# Swaps in a minibinder against phosphopantetheine adenylyltransferase

Target, phosphopantetheine adenylyltransferase from Alphaproteobacteria: MEKIGVYPGSFDPIHKGHIDVVNRALRFVDKLYIAVADSPHKNPLFTLNERKDMIDNEFSNSSSIEVVAFDNLLVEFAKSLNAKVIVIGLRVVSDFEYEFQMVGMNRQLNSEIETVFLMADAQRQSISSNFIRDIARLDGDISNFTTDYVSSKLKEKFNN

Starting minibinder: MFTRSERRLIAIEGRLARRAEREGDKDKLYYLDERADLTAMFFGIDLADPSDDVVDEALAEVN

The predicted pose of the binder on its target:
């Protein structure tokens, strides 16, 4: 049976922590959908198409990865893809209390899809899209946190 | 407006955010903002910035 997973996020932008979680997820799913949230109530730095493009730039040569967008509830979207797993990255700064409550609520909505938490490598634990955007906004060096392609896109966004 | 379970998430996020602010823990604040995004994706609710009154009421309820 093909194991299908969904990795949701805003990916504004994708970074090395996300990439590490994707690579770890591929150890136990056959197909991973990287699902980019299209939320009109957020003011993302990058448009939906720009965010998908940066993810595609990293994973375009993988037949196991597909980049998709969604604008409905994640559980409904994951069900439409016949996914059995939702992958969430977990960081050391979490005391897990929030994640525990969130999982309990999600199980009330749909018990057929399992939420799996994956810890990125220790070197990637402090990376977040907010952190990267904040550093880039101040013209700081982000080369250790994301890809060269994403770095160039951030520089363009803030130096115009 | 919020359910009991949703108020529990608000209380947890509020307590963690207030502690992180007092300690100057930027990494934790970034993490909590990311989790608020996930909460919106899962449940269709915006917990990223509830008013202090909403947080205070939620904290009183869970303790």
């Amino acid at each position: 049976m093909e194991k299908i997973g969904v990795y949701p996020g805003s990916f504004d932008p994708i970074h090395k922590g996300h990439i590490d979680v994707v690579n770890r997820a591929l150890r136990f799913v056959d197909k991973l959908y990287i699902a980019v949230a299209d939320s009109p109530h957020k003011n993302p730095l990058f448009t939906l198409n720009e965010r998908k493009d940066m993810i595609d730039n990293e994973f375009s040569n993988s037949s196991s990865i597909e980049v998709v967008a969604f604008d409905n509830l994640l559980v409904e979207f994951a069900k439409s893809l016949n996914a059995k797993v939702i992958v969430i990255g977990l960081r050391v700064v979490s005391d897990f209390e929030y994640e525990f409550q969130m999982v309990g609520m999600n199980r009330q909505l749909n018990s057929e899809i399992e939420t799996v938490f994956l810890m990125a490598d220790a070197q990637r634990q402090s990376i977040s899209s907010n952190f990267i955007r904040d550093i880039a906004r101040l013209d700081g060096d982000i080369s250790n946190f994301t890809t060269d392609y994403v770095s160039s896109k951030l520089k363009e966004k803030f130096n115009n | 407006m919020f359910t009991r379970s949703e108020r529990r998430l608000i209380a947890i996020e509020g307590r963690l955010a207030r502690r992180a602010e007092r300690e100057g823990d930027k990494d934790k604040l970034y993490y909590l903002d990311e989790r608020a995004d996930l909460t919106a994706m899962f449940f269709g609710i915006d917990l990223a910035d509830p008013s202090d009154d909403v947080v205070d009421e939620a904290l009183a309820e869970v303790n």

All structures and binding outcomes here were predicted computationally, and none was measured.

## Step 1: E34L and F43Y

Swapping in E34L and F43Y gave a much poorer predicted binder than the starting design, which remained the reference. Both positions lay on binder helix 2. E34 had formed a salt bridge with target R91, while F43 nestled among target M102, M105, N106 and L109. The variant could not be placed reliably, but losing a charge pair or pushing a hydroxyl into a mostly greasy patch could each have hurt.

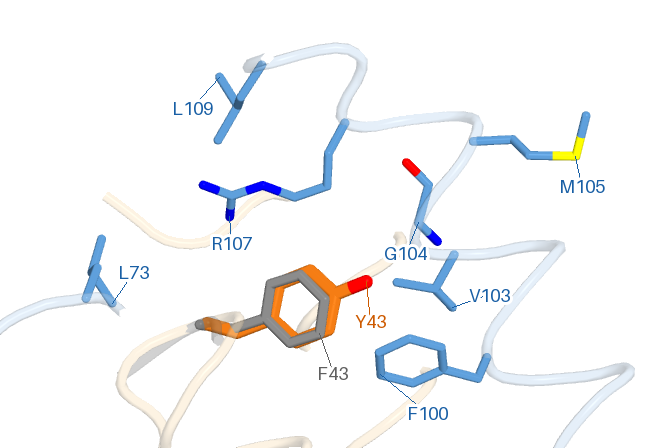
F43Y near target L73, M105 and L109, with the old side chain gray, the new one orange and target residues blue. These views use one predicted model apiece and draw its polar contacts as dashes; only those that persist from model to model count as bonds in the text.

## Step 2: L9T, D37Q and L38W

With L9T, D37Q and L38W, predicted affinity was far lower. On helix 1, L9 had lain against target Y98, Q101 and M105. On helix 2, D37 had paired with target K42, and L38 had touched target I88. No dependable pose emerged; threonine's smaller surface, glutamine's missing charge and tryptophan's bulk were all possible causes.

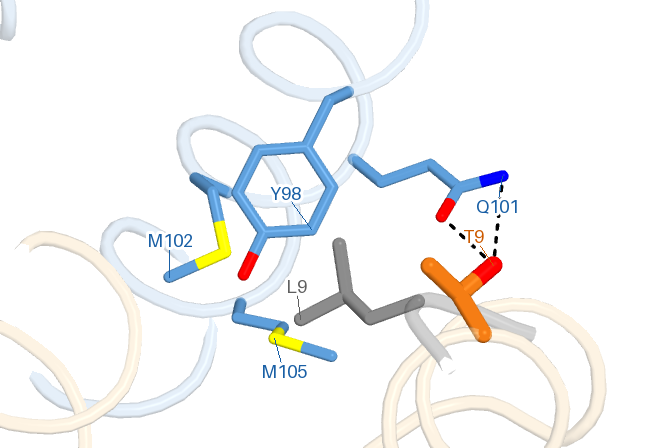
L9T beside target Y98, Q101, M102 and M105.

## Step 3: Y31R and A36V

Y31R with A36V, both on helix 2, was computed to be unfavorable. Y31 had rested against target R91, V93 and S94 and hydrogen-bonded to S94 and E99, whereas A36 only grazed target Y98. The new arrangement was uncertain, though arginine may have been a poor substitute for a flat ring beside the target's positive R91.

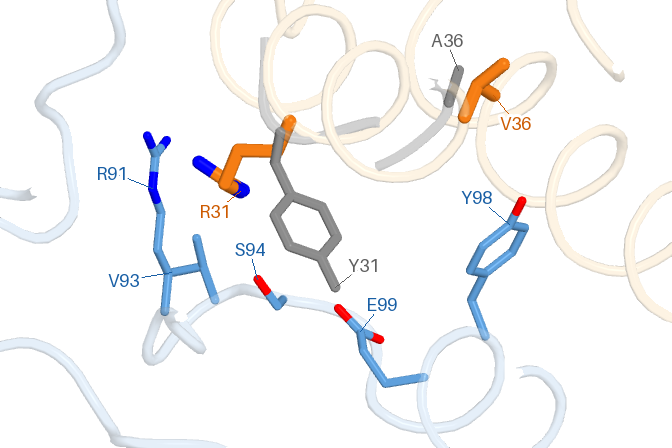
Y31R and A36V with target R91, V93, S94, Y98 and E99.

## Step 4: D37N and F42H

D37N plus F42H made a poorer predicted binder. Asparagine removed the charge that had paired with target K42. Binder F42, on helix 2, had filled a pocket lined by target L74, V75, I86, I88, M102 and N106. A polar histidine probably suited that largely hydrophobic lining less well, although the model settled on no clear pose.

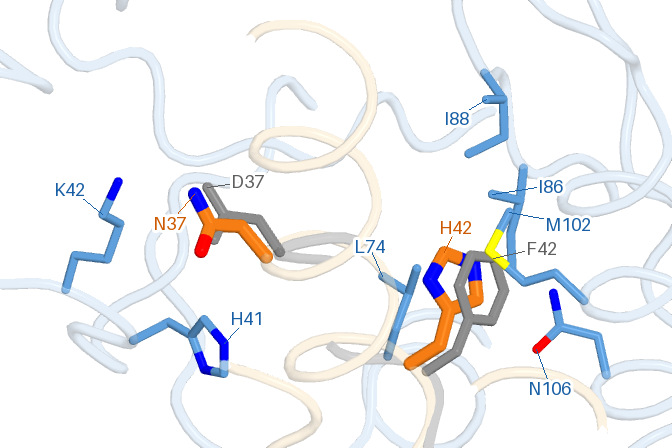
F42H and D37N amid target K42, L74, I86, I88 and M102.

## Step 5: E6L, K28Y and D33Y

After E6L, K28Y and D33Y, predicted affinity was lower. E6 on helix 1 had only brushed target M105. On helix 2, K28 had touched target V93 and hydrogen-bonded to its backbone, and D33 had hydrogen-bonded to target N130. Bulky rings may have fitted these polar contacts badly, but without a trustworthy complex the cause stayed open.

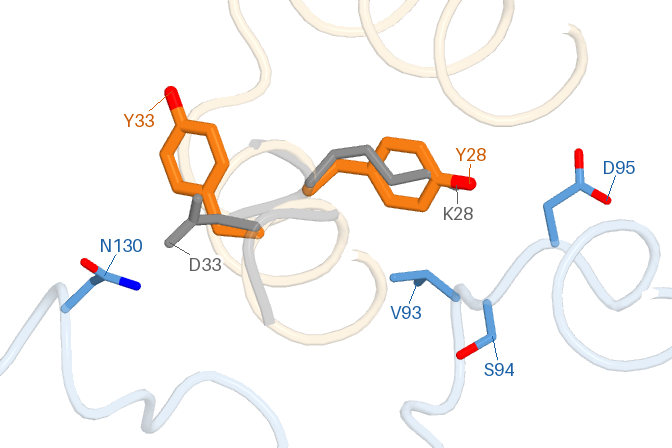
K28Y and D33Y near target V93, S94, D95 and N130.

## Step 6: R8K, F42A and A48M

The combination of R8K, F42A and A48M was computed to be strongly unfavorable. R8 on helix 1 had leaned on target Q101, and A48 on helix 3 had no lasting target contact. The variant's placement was unreliable. My main suspect was F42A, since a methyl group would leave the pocket around target L74, I86 and I88 largely empty.

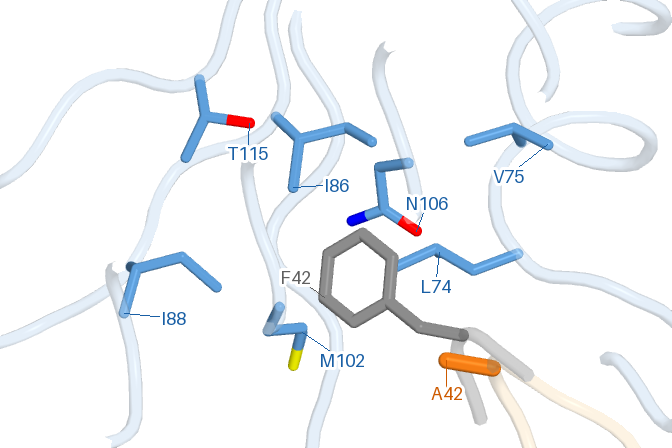
F42A among target L74, V75, I86, I88, M102 and N106.

## Step 7: Y31F, R35D and A48R

Y31F, R35D and A48R together yielded a poorer predicted binder, with an unresolved pose. Phenylalanine lacked the hydroxyl available to Y31 for bonding to target S94 and E99. R35 on helix 2 had contacted target Y98, hydrogen-bonded to the backbone of G89 and formed a salt bridge with E99, so aspartate plausibly turned attraction into repulsion. A48 had offered no steady contact to lose.

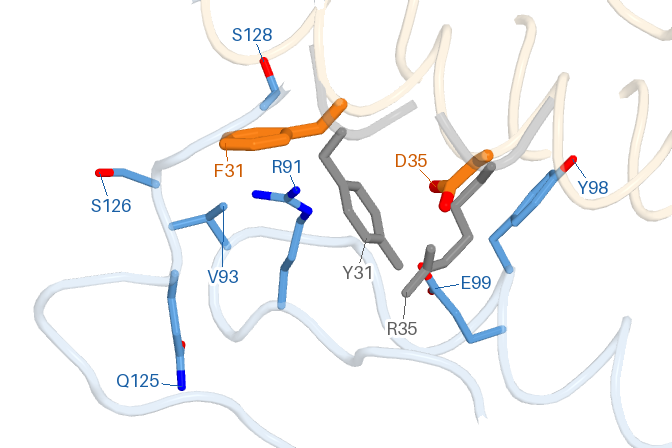
Y31F and R35D with target R91, V93, Y98 and E99.

## Step 8: L16F, K28N and D33I

Predicted affinity was lower with L16F, K28N and D33I. L16 on helix 1 had sat against target D95. Asparagine had less reach than lysine toward target V93, and isoleucine's side chain could not hydrogen-bond to target N130. Any of these might have mattered, as no convincing complex was predicted.

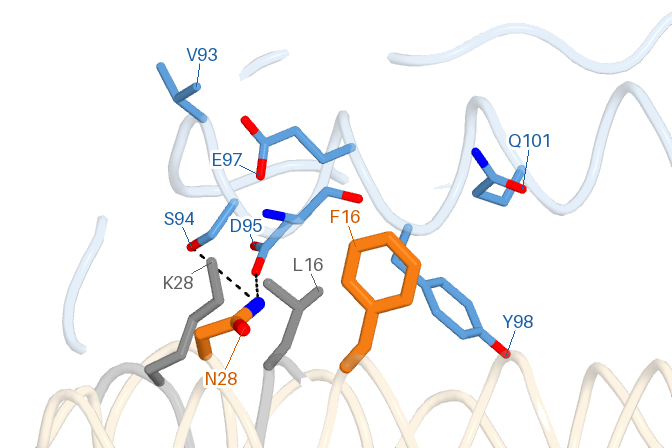
K28N and L16F near target V93, S94, D95 and Y98.

## Step 9: L38Y and I45Y

L38Y with I45Y gave a much better predicted binder, which became the reference. Y38 kept leucine's contact with target I88, also reached target P8, and hydrogen-bonded to that residue's backbone. On helix 3, I45 had made no steady contact, but Y45 lay against target H41. Both tyrosines seemed to add useful surface, so neither could take sole credit.

Elsewhere, binder D37 gained a hydrogen bond to target S10 and binder E6 settled against M105, while binder Y31 and M41 lost contact with target R91 and P8, respectively.

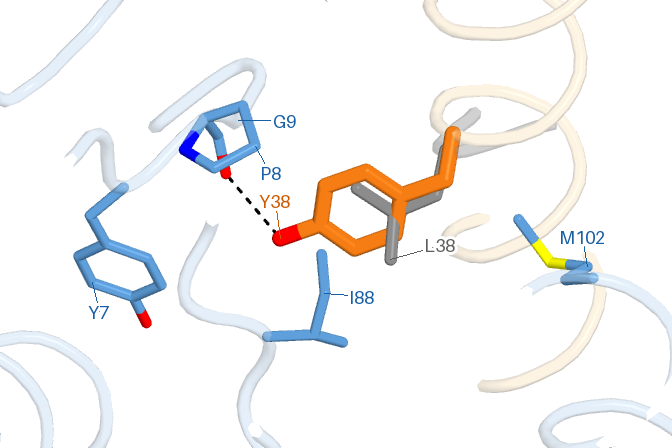
L38Y beside target Y7, P8, G9, I88 and M102.

## Step 10: E6R, R8Q and E34A

Adding E6R, R8Q and E34A left predicted affinity far lower. In the reference, E6 touched target M105, R8 paired with target E97 and hydrogen-bonded to Q101, and E34 paired with target R91. Neither glutamine nor alanine could keep a salt bridge, which may explain the drop, though the new pose was too uncertain to tell.

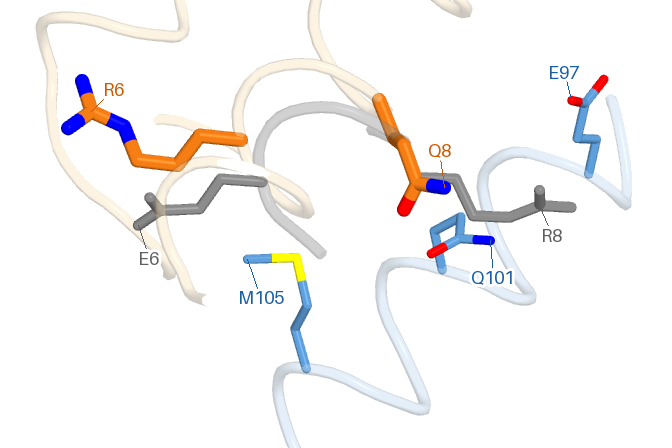
R8Q and E6R near target E97, Q101 and M105.

## Step 11: Y38L, P50L and D52Y

Y38L, P50L and D52Y were computed to be highly unfavorable as a set. Returning to leucine removed the hydroxyl available for bonding to the backbone of target P8. P50 and D52, on helix 3, had made no steady target contacts. Replacing proline might have altered the binder's own shape, but there was no reliable structure to check.

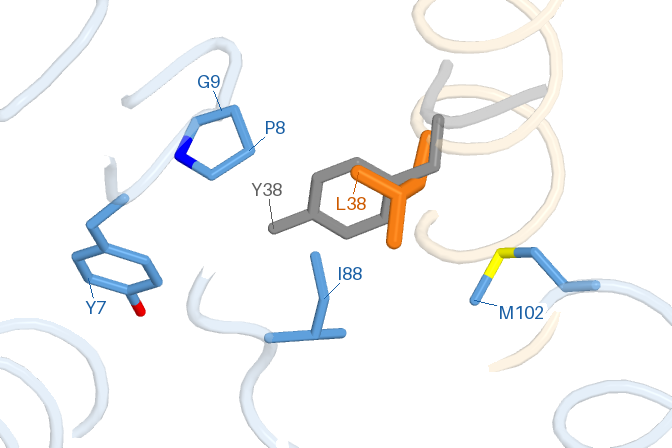
Y38L with target P8, G9, I88 and M102.

## Step 12: Y38L, S51M and D52Y

Y38L, S51M and D52Y produced a better predicted binder and the next reference. L38 gave up tyrosine's contacts with target P8 and lay against I88 and M102. On helix 3, where neither old residue had held a contact, M51 grazed target Y98 and Y52 rested against target K42, perhaps using the lysine's hydrocarbon stem. Binder E6 lost its close contact with M105.

Because step 11 also had Y38L and D52Y, the difference lay in keeping P50, adding M51, or both.

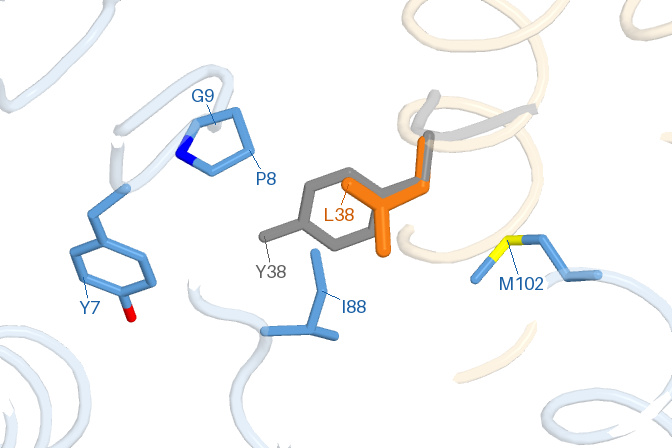
Y38L next to target Y7, P8, I88 and M102.

## Step 13: F43L and Y45V

With F43L and Y45V, the design was a far poorer predicted binder. F43 had covered the target patch from M102 to L109, while Y45 had touched target H41 and hydrogen-bonded to target S39. The pose was left in doubt, but smaller aliphatic side chains probably could not cover what the rings had.

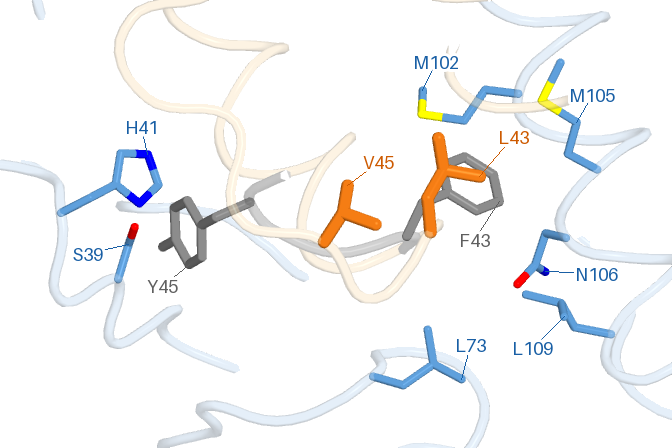
F43L and Y45V with target S39, H41, M102, M105 and L109.

## Step 14: S5K, L38F and M41Y

Predicted affinity was much lower for S5K, L38F and M41Y, and the binding mode was unclear. S5 on helix 1 had touched target M105 and made a backbone hydrogen bond to Q101. M41 on helix 2 had fitted among target P8, G9, A37 and F70, with a backbone-to-backbone bond to L74. A rigid ring may have crowded that space. L38F, facing target I88 and M102, was a weaker suspect, since tyrosine had fitted there.

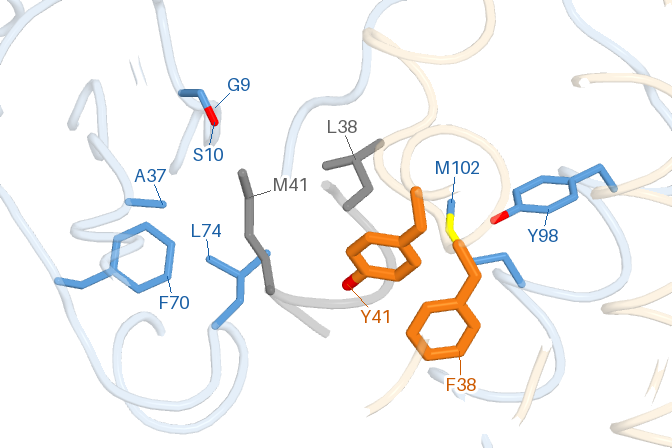
M41Y and L38F, with the variant overlaid on the earlier design's pose, near target G9, A37, F70, L74 and M102.

## Step 15: L16R, A36V and D49H

L16R, A36V and D49H left predicted affinity about the same, so the reference stood. R16 traded leucine's contact with target D95 for contact with Y98 and a salt bridge to E99. V36, like alanine, only skimmed target Y98, and H49 on helix 3 lost aspartate's hydrogen bond to target H41.

Binder Y31 regained target R91 but lost a bond to the D95 backbone, and binder K28 let go of target V93. Gains and losses may have cancelled.

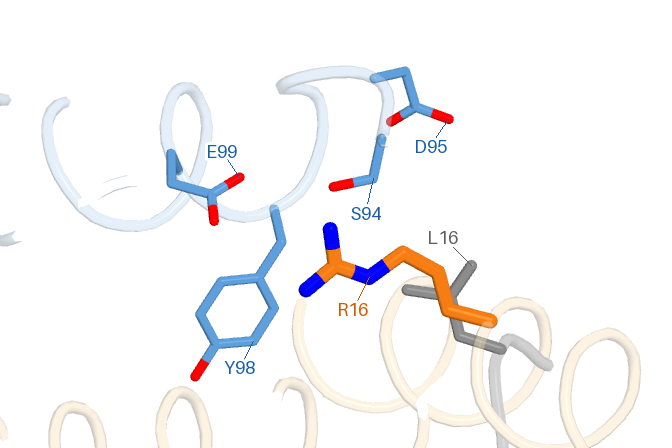
L16R near target S94, D95, Y98 and E99.

## Step 16: E6D, F43N and Y45W

The swaps E6D, F43N and Y45W were computed to be very unfavorable. D6, like glutamate, just brushed target M105. N43 made only glancing contact with target L73 and M105, suggesting that a small polar group could not cover phenylalanine's patch. W45 held neither target H41 nor S39. Binder S5 and R8 also lost contacts with target Q101.

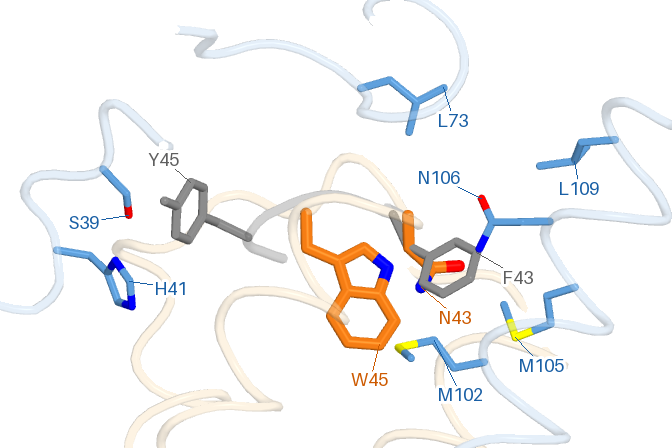
F43N and Y45W with target S39, H41, L73, M105 and L109.

## Step 17: R15I and D49Y

R15I with D49Y made a much poorer predicted binder. R15 on helix 1 lost its salt bridge to target E97, D49 lost its bond to target H41, and neither replacement found a steady partner. A salt bridge between binder D33 and target K42 also disappeared. Since step 15 had shed the H41 bond without a net cost, I suspected R15I more.

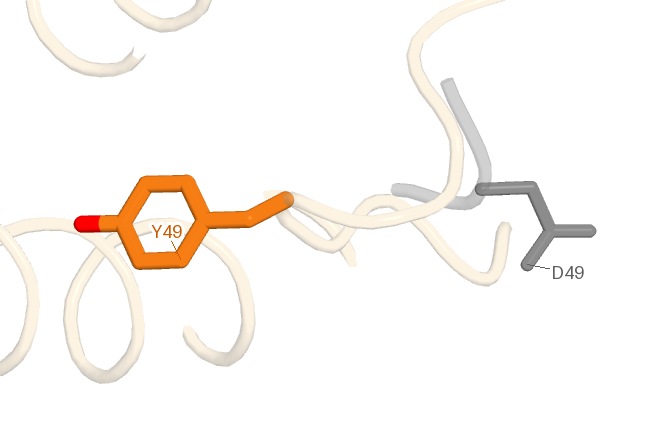
D49Y, with the old binder overlaid on the new pose and no target residue near enough to draw.

## Step 18: E21V, R22E and D49E

With E21V, R22E and D49E, predicted affinity was higher, and all three were kept. Positions 21 and 22 on helix 1 had no steady target contact before or after, and E49 lost the bond to target H41.

Binder Y31 regained target R91, and binder T39 added a backbone hydrogen bond to target Y98. Meanwhile, binder L9 and L16 lost target M102 and D95, respectively, and K28 lost its bond to the V93 backbone. These contacts did not clearly explain the gain.

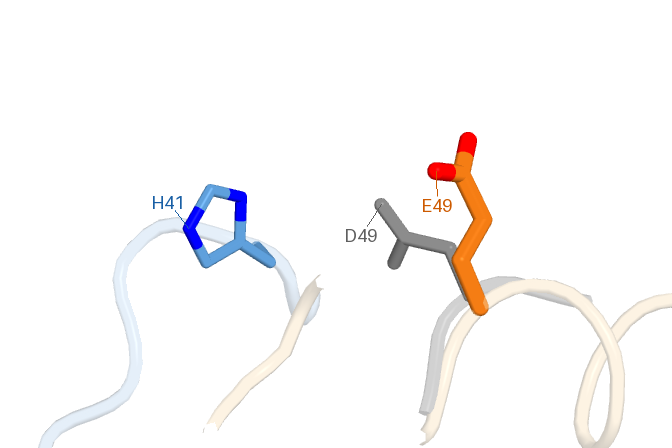
D49E near target H41.

## The final design

The step 18 design was the best overall, a far better predicted binder than the start, with a confidently modelled interface. It carried E21V, R22E, I45Y, D49E, S51M and D52Y, with position 38 back to leucine.

Final sequence: MFTRSERRLIAIEGRLARRAVEEGDKDKLYYLDERADLTAMFFGYDLAEPMYDVVDEALAEVN

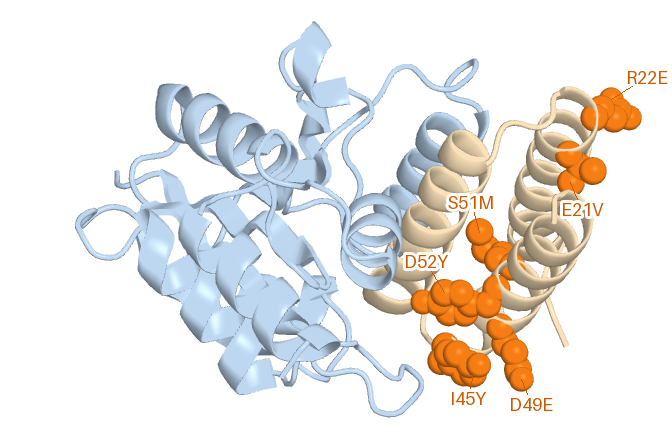
The final complex, with the target pale blue, the binder pale orange and side chains that differ from the start as orange spheres.

## What this target wants from a binder

The predictions favored a hydrophobic center on binder helix 2: flexible M41 near target P8 and F70, F42 in the pocket around L74 and I88, and F43 over M105 and L109. Leucine or tyrosine suited binder position 38. Helix 1 supported this with L9 and I12 against target Y98 and Q101.

Around that center, they favored complementary charges, with binder R15 facing target E97, E34 facing R91, R35 facing E99 and D37 facing K42. Binder Y30 and Y31 supplied rings and hydrogen bonds toward target D134 and E99, respectively. On helix 3, the favored design placed Y45 against target H41, M51 against Y98 and Y52 against K42, and retained P50.

The predictions argued against smaller or more polar residues at binder positions 42 and 43, and against removing or reversing those paired charges. Every swap was tested alongside others, so these preferences remain inferences about individual positions.